Scientist: The target is a putative decoration protein: MAITEVFTHKQPLGNSDPAHTAYGPGELTASTPAMTPLMLDATSGKLTVWDGAHAGAATGILAVTADQNSAELAFYKSGSFRIEDVLWPSAVTDENIKRNAFAGTAISIV

The starting minibinder is: SALEFVRELRRLLSKKPYSKEAVEQAVFERVKEVYRKTKGEVLSPGPEQVFQVNGDKLIGALQVWSENTKRIVIVEFEIKLTEN

This is the structural model for those sequences.
Amino acid sequence: MAITEVFTHKQPLGNSDPAHTAYGPGELTASTPAMTPLMLDATSGKLTVWDGAHAGAATGILAVTADQNSAELAFYKSGSFRIEDVLWPSAVTDENIKRNAFAGTAISIV
Amino acid sequence: SALEFVRELRRLLSKKPYSKEAVEQAVFERVKEVYRKTKGEVLSPGPEQVFQVNGDKLIGALQVWSENTKRIVIVEFEIKLTEN
């Protein structure tokens, strides 16, 4: 008989302000870990992984690890997040693109 | 204990409708106990928690105040709700 509980301690917030959360419809295409930037698909309006190709298009950060079978995603819609604690798409290496990914939203990268 | 915690979560989640607040409180109390005992860290309730039941697991993210660092900490959790 095995009881498992996993608690992972993170300090991704860059100040003492809370990160507000929400739930919304998703259309992920693969297993996606918490702390992944999200964007809205222009056609469906559902949350998907931010592609890194459209600076300023990120709208949220995934709060609960999810996958392609997850009809609803839990995500952060506000907060100051440390740049090193966000799981950026591997193709995105430019710090300016990361820092401005959420421009115009209630999310800031610090 | 971990067993008592999982049994309480199953009890809370079995209610129709279940209380989100009760589940959130139960998770916070367990995290508080574990962090005090294993890390010497004193946690206070934070403003936000989200969770989803995915199969036999409760998965979520809990924001708590750390009295040691005076910062909000995010505790990501994954709790198996079955005993096998």
């Amino acid at each position: 008989m095995a009881i498992t509980e996993v608690f992972t301690h993170k300090q991704p917030l860059g100040n003492s302000d809370p990160a507000h959360t929400a739930y919304g419809p998703g259309e992920l295409t693969a297993s996606t870990p918490a702390m992944t930037p999200l964007m809205l698909d222009a056609t469906s309006g559902k949350l998907t992984v931010w592609d890194g190709a459209h600076a300023g298009a990120a709208t949220g950060i995934l709060a609960v690890t999810a996958d392609q079978n997850s009809a609803e995603l839990a995500f952060y819609k506000s907060g100051s997040f440390r740049i090193e604690d966000v799981l950026w798409p591997s193709a995105v290496t430019d710090e300016n693109i990361k820092r401005n990914a959420f421009a115009g939203t209630a999310i800031s990268i610090v | 204990s971990a067993l008592e915690f999982v049994r309480e979560l199953r009890r809370l989640l079995s209610k129709k409708p279940y209380s989100k607040e009760a589940v959130e409180q139960a998770v916070f109390e367990r995290v508080k106990e574990v962090y005090r005992k294993t890390k010497g860290e004193v946690l206070s309730p934070g403003p936000e928690q989200v969770f989803q039941v995915n199969g036999d697991k409760l998965i979520g993210a809990l924001q708590v105040w750390s009295e040691n660092t005076k910062r909000i900490v995010i505790v990501e959790f994954e709790i198996k709700l079955t005993e096998n």

Colleague: All structures and effects here come from comparing computed predictions, not from measurements.

Scientist: The first swap in the binder is E48V. E48, in a loop, hydrogen-bonds to target H20 and T21.

Colleague: It is predicted to be deleterious. Valine only grazes T21 and has no polar side-chain atoms, so the lost bonds are the likely cost.

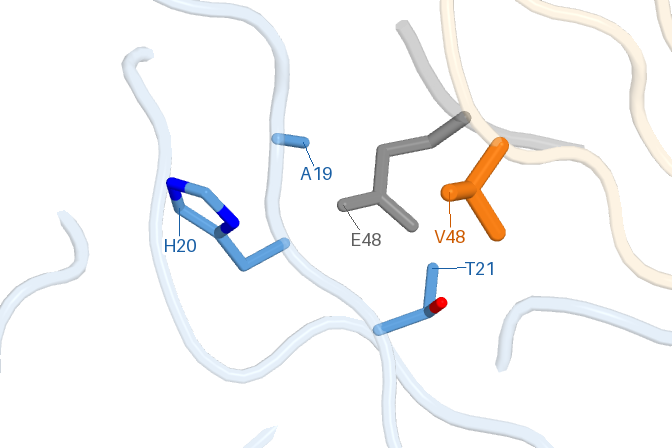
E48V beside target H20 and T21, with the old side chain gray, the new one orange and target residues blue. Throughout, dashed lines are the polar contacts of just the one model drawn; the description keeps to bonds found in a majority of the models.

Scientist: What about P47D/E48L/N84L? Binder P47 rests on target P18, and terminal N84 hardly reaches the target.

Colleague: Also deleterious. D47 still meets P18, and L48 lies against target H20 without the hydrogen bonds. That fits a need for polarity at 48, though the swaps aren't separated.

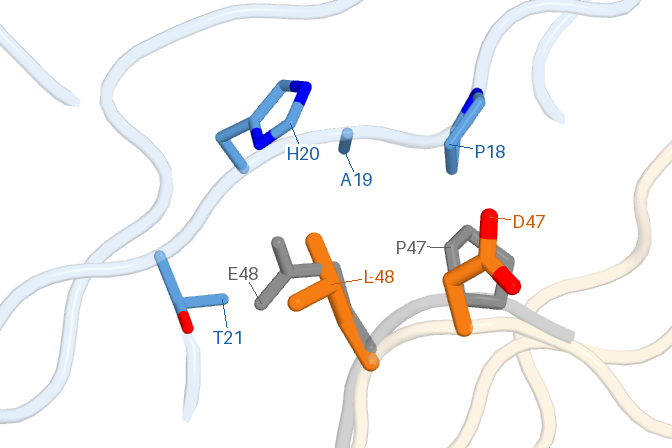
E48L and P47D near target P18, H20 and T21.

Scientist: R71L/I74Y/E78I changes the binder's third strand. R71 bonds to the backbone of target G14. I74 and E78 pair backbones with target K10 and V6, and I74 touches target P12, L13 and Y76.

Colleague: The prediction is deleterious. Both pairings survive, but Y74 leaves L13 and Y76 for target K10 and A19, and L71 loses the G14 bond. Tyrosine may be too bulky for isoleucine's spot.

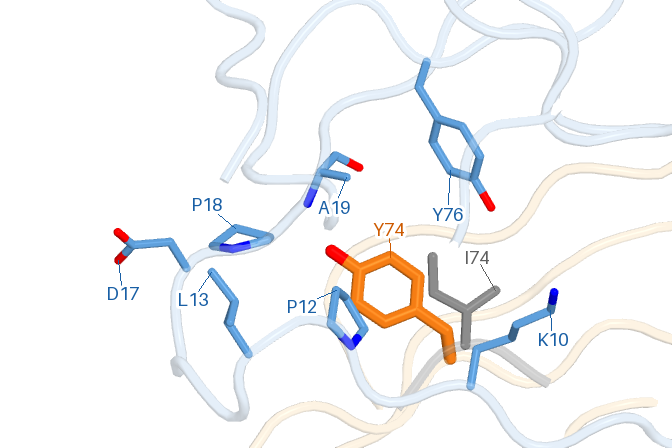
I74Y among target K10, P12, L13, A19 and Y76.

Scientist: And N54K, in the first strand, where asparagine has no lasting contact?

Colleague: That is predicted to be beneficial, and it becomes the parent for further swaps. K54 hydrogen-bonds to target S70 and the T65 backbone, probably because lysine spans a gap that asparagine cannot.

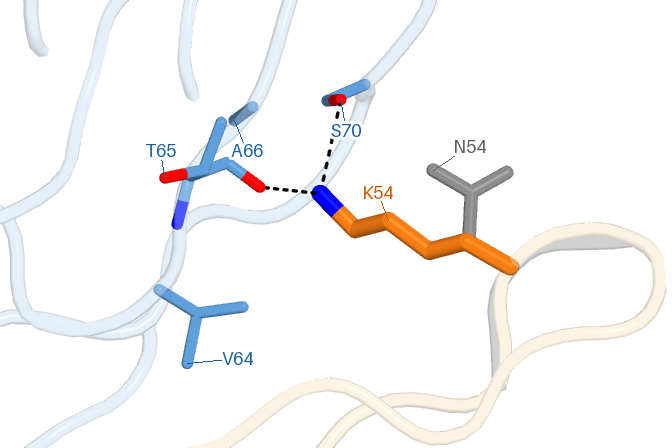
N54K near target T65 and S70.

Scientist: Next is E48Y/I74N. In this parent, E48 still bonds to target H20 and T21, and I74 sits against target L13 and Y76.

Colleague: The pair comes out strongly deleterious. Y48 covers target P18 through T21 but loses the hydrogen bonds, while N74 trades hydrophobic contact for a bond to Y76. Each site plausibly gets unsuitable chemistry.

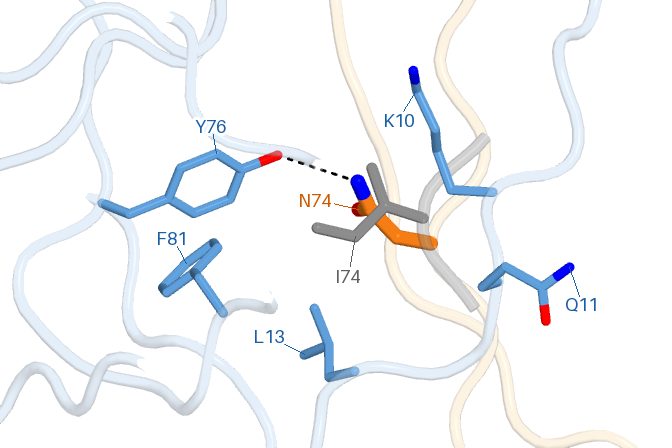
I74N with target K10, L13 and Y76.

Scientist: What does I72P do? This third-strand isoleucine touches target L13 and P18 and shares a backbone bond with L13.

Colleague: It is predicted to be neutral, so the parent stays. Proline keeps both L13 interactions and exchanges P18 for target S16, apparently an even trade.

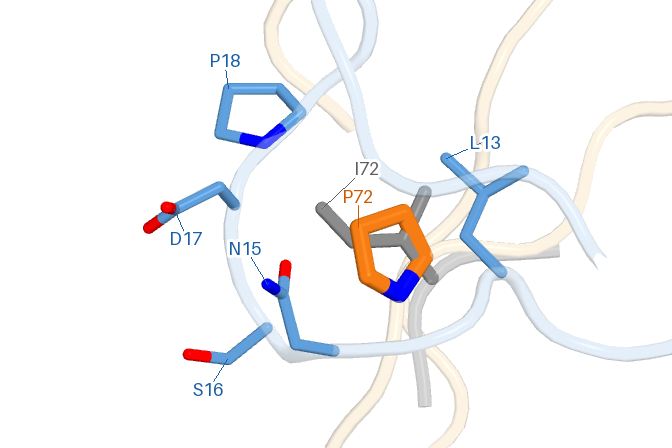
I72P beside target L13, S16 and P18.

Scientist: How about V6L/R71G/I74D? Binder V6, in the first helix, skims target T4, R71 skims target L13 through N15, and I74 holds its hydrophobic spot.

Colleague: Strongly deleterious. The binder gets no reliable placement, so there are no contacts to interpret. A charge against target L13 and Y76 could be costly, and glycine could loosen the strand.

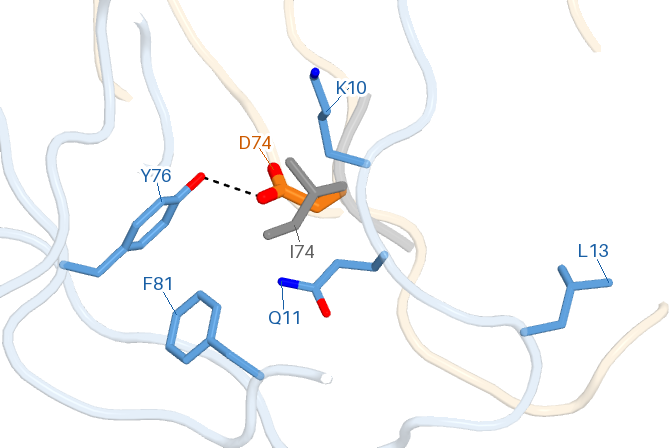
I74D with target K10, L13 and Y76.

Scientist: Then I72P/F77Y/E78S, all in the third strand. I72 meets target L13, F77 leans on target F7, and E78 pairs with target V6.

Colleague: This step is predicted to be beneficial, and all three swaps carry forward. Each keeps that partner, though P72 loses its backbone bond. Elsewhere, binder Y35 gains a hydrogen bond to target H9, and binder I74 and I79 reach target P12 and F7. Since I72P alone is neutral, the gain probably involves the other swaps, perhaps through better seating of the strand.

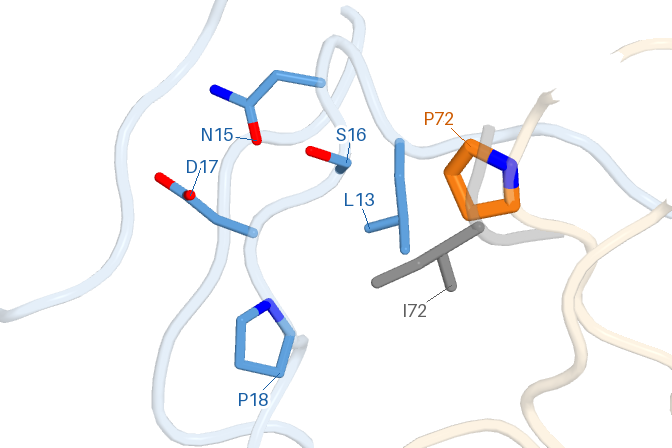
I72P near target L13, S16 and P18.

Scientist: What happens with K54N? The lysine currently bonds to the backbone of target T65.

Colleague: Reverting is predicted to be deleterious. Asparagine loses that bond and only brushes target D67, which again suggests that reach matters.

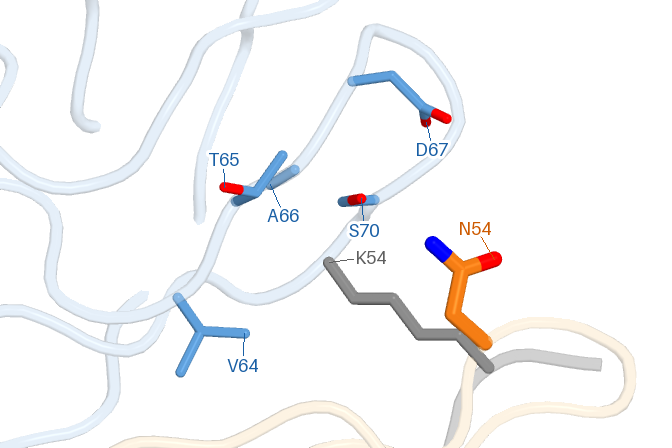
K54N near target T65, D67 and S70.

Scientist: And Q52V/K54D/T69H? First-strand Q52 and K54 bond to the backbones of target E72 and T65, while loop residue T69 grazes target Q11.

Colleague: Together they are deleterious. V52 finds target V64 and H69 finds target P12, but both bonds vanish and D54 has no stable partner. The new packing seems too little compensation.

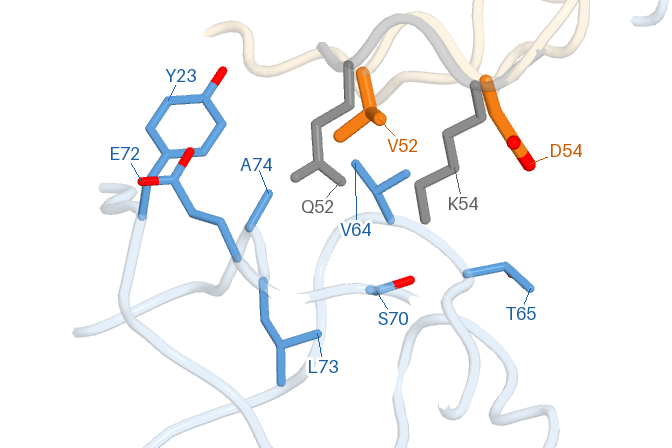
Q52V and K54D with target V64, T65 and E72.

Scientist: Q63D is in the second strand, where glutamine lies against target A19 and hydrogen-bonds to its backbone.

Colleague: That swap alone is predicted to be strongly deleterious, leaving no dependable model of the complex. Aspartate is shorter, charged and unable to donate a side-chain hydrogen bond, so I infer that this site favors glutamine's neutral amide.

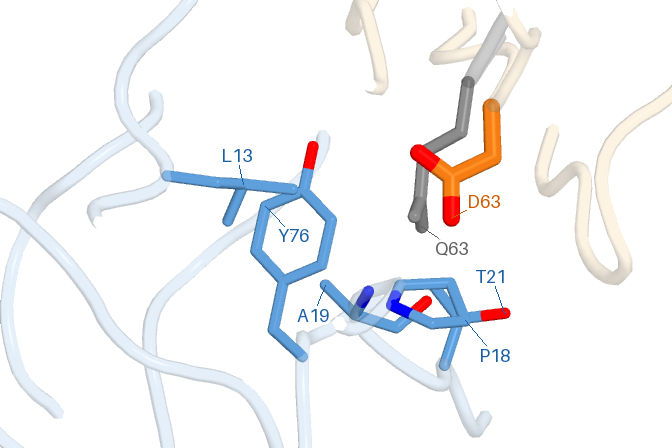
Q63D beside target P18, A19 and T21.

Scientist: What of V6I/Y35F/T69K? V6 and T69 make only glancing contact, while Y35, in the second helix, touches and hydrogen-bonds to target H9.

Colleague: The predicted effect is deleterious. I6 and K69 remain marginal, and F35 contacts target F7 and H9 without the bond. The missing hydroxyl is a plausible cause, but it isn't isolated.

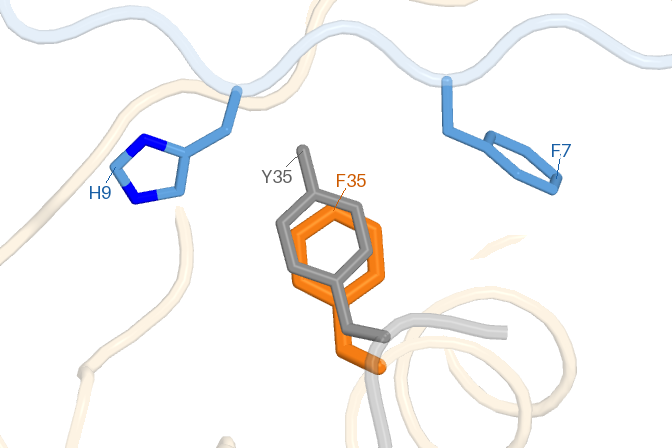
Y35F with target F7 and H9.

Scientist: Now E24R/E41F. E24, in the second helix, has no persistent contact, and E41, in a loop, just reaches target H9.

Colleague: This pair is predicted to be beneficial and gives the new parent. F41 settles against H9, plausibly because an aromatic ring suits histidine's flat face. Binder K54 switches from target T65 to a salt bridge with target D67. R24 still has no regular partner, but its contribution can't be excluded.

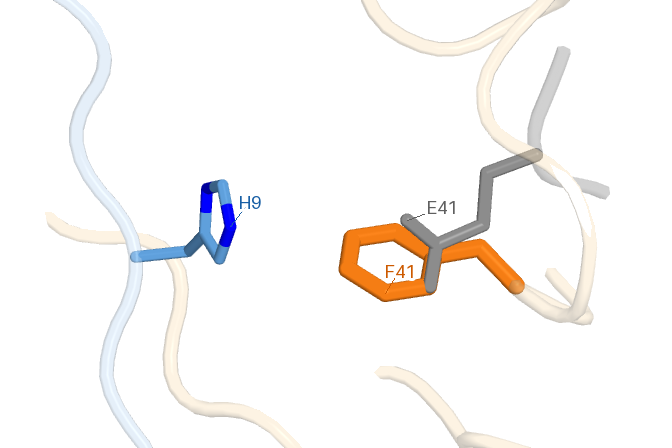
E41F beside target H9, with the old binder laid onto the new pose.

Scientist: How does V50M/G60V/W65T fare? First-strand V50 nestles among target T21, Y23 and A74. In the second strand, G60 skims target V64 and W65 rests on target S16.

Colleague: It is strongly deleterious in the prediction. M50 keeps its neighbors and adds target A22, but neither V60 nor T65 holds a contact. Losing tryptophan's broad surface or crowding the sheet might be responsible.

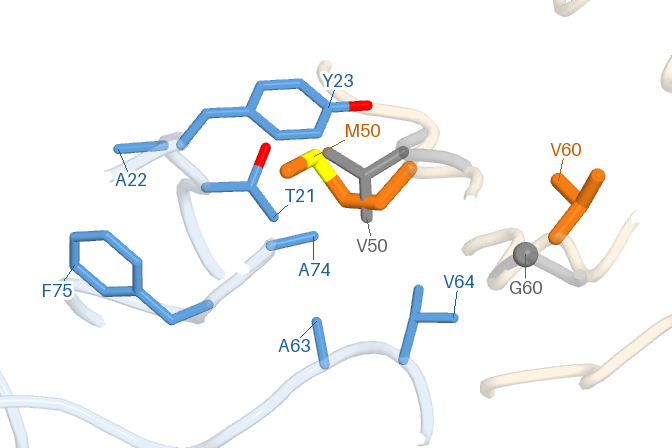
V50M and G60V near target T21, Y23, V64 and A74.

Scientist: And T69S/P72I? T69 now touches and hydrogen-bonds to target Q11. P72 bonds to Q11 through its backbone and contacts target L13 and S16.

Colleague: That step is deleterious. S69 keeps its bond but loses the packing, while I72 keeps its packing but loses the bond. A looser fit around Q11 may explain it.

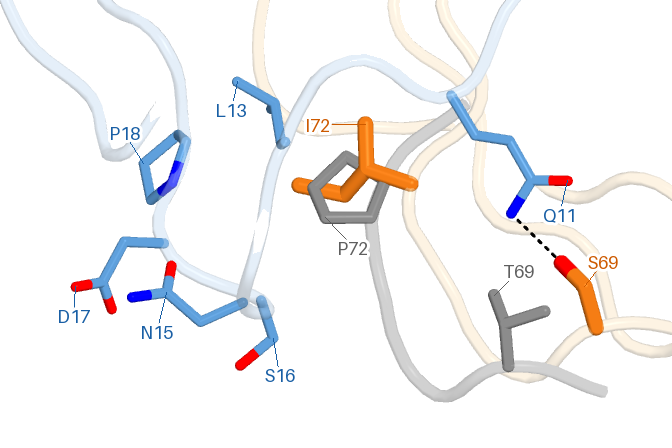
P72I and T69S with target Q11, L13 and S16.

Scientist: What about E48D/Y77W? E48 bonds to target H20 and T21, and Y77 lies on target F7.

Colleague: The combination is predicted to be deleterious. Both new residues keep those partners, so their own contacts don't readily explain it. Elsewhere, binder R30 loses target F7 and binder T69 loses target Q11.

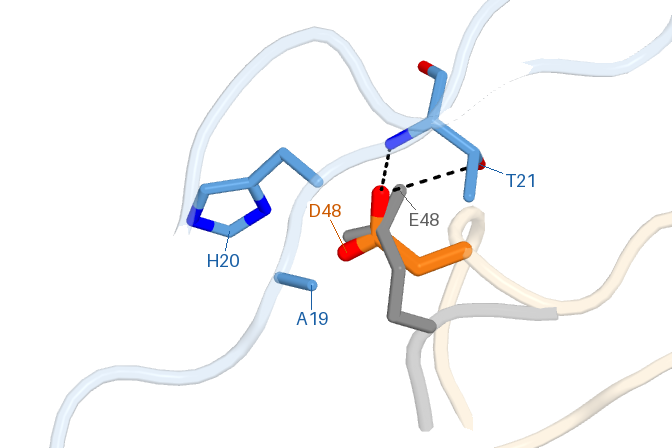
E48D beside target H20 and T21.

Scientist: And K20F/V50T? K20, in the second helix, forms a salt bridge with target E72, and V50 touches target T21, Y23 and A74.

Colleague: This is deleterious as well. F20 loses the bridge and scarcely meets Y23. T50 hydrogen-bonds to Y23 but leaves A74. Either the lost charge pair or the reduced packing could matter.

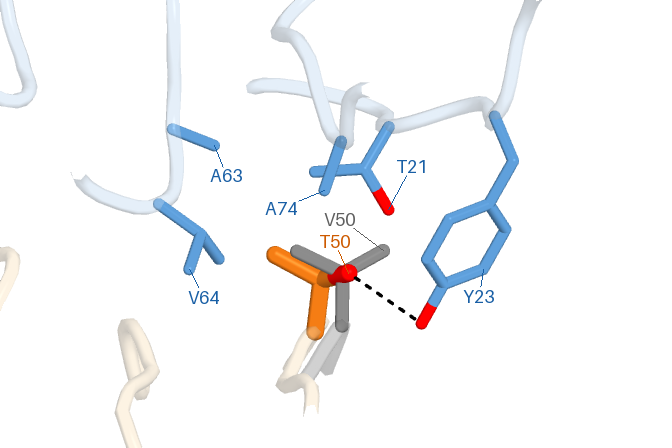
V50T among target T21, Y23 and A74.

Scientist: Which design is best overall?

Colleague: The one carrying E24R/E41F/N54K/I72P/F77Y/E78S, predicted to be far better than the start, with a confidently modelled interface: SALEFVRELRRLLSKKPYSKEAVRQAVFERVKEVYRKTKGFVLSPGPEQVFQVKGDKLIGALQVWSENTKRPVIVEYSIKLTEN

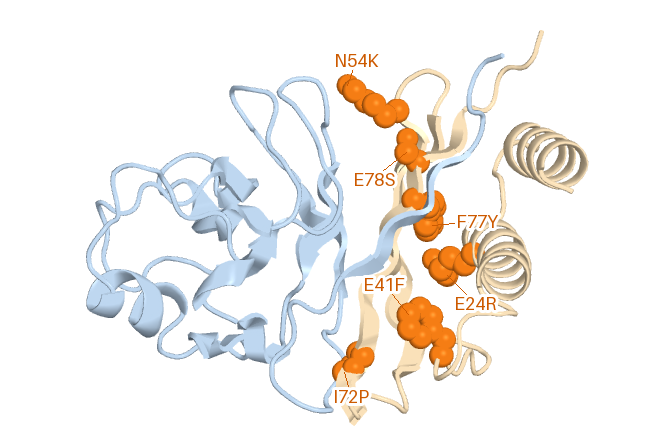
The final complex, with the target pale blue, the binder pale orange and side chains that differ from the start as orange spheres.

Scientist: So what does this target want from a binder?

Colleague: The predictions favor a strand that pairs with the target's own, joining the backbones of binder 74, 76, 78 and 80 to target K10, T8, V6 and T4. Binder V31, V34, V75 and Y77 give target F7 a hydrophobic surround, while binder Y35 and F41 offer aromatic rings to target H9.

Around that core, they favor long polar side chains on the binder: glutamine at 63 and 52 for the target backbone, glutamate at 48 for target H20 and T21, and lysine at 54 and 20 for target D67 and E72. Compact hydrophobic residues suit binder 50 and 74.

The single swaps argue against valine at 48, asparagine at 54 and especially aspartate at 63. Less certainly, because those swaps come in groups, the predictions disfavor polar or bulky residues at binder 74 and the loss of binder Y35's hydroxyl or W65's ring.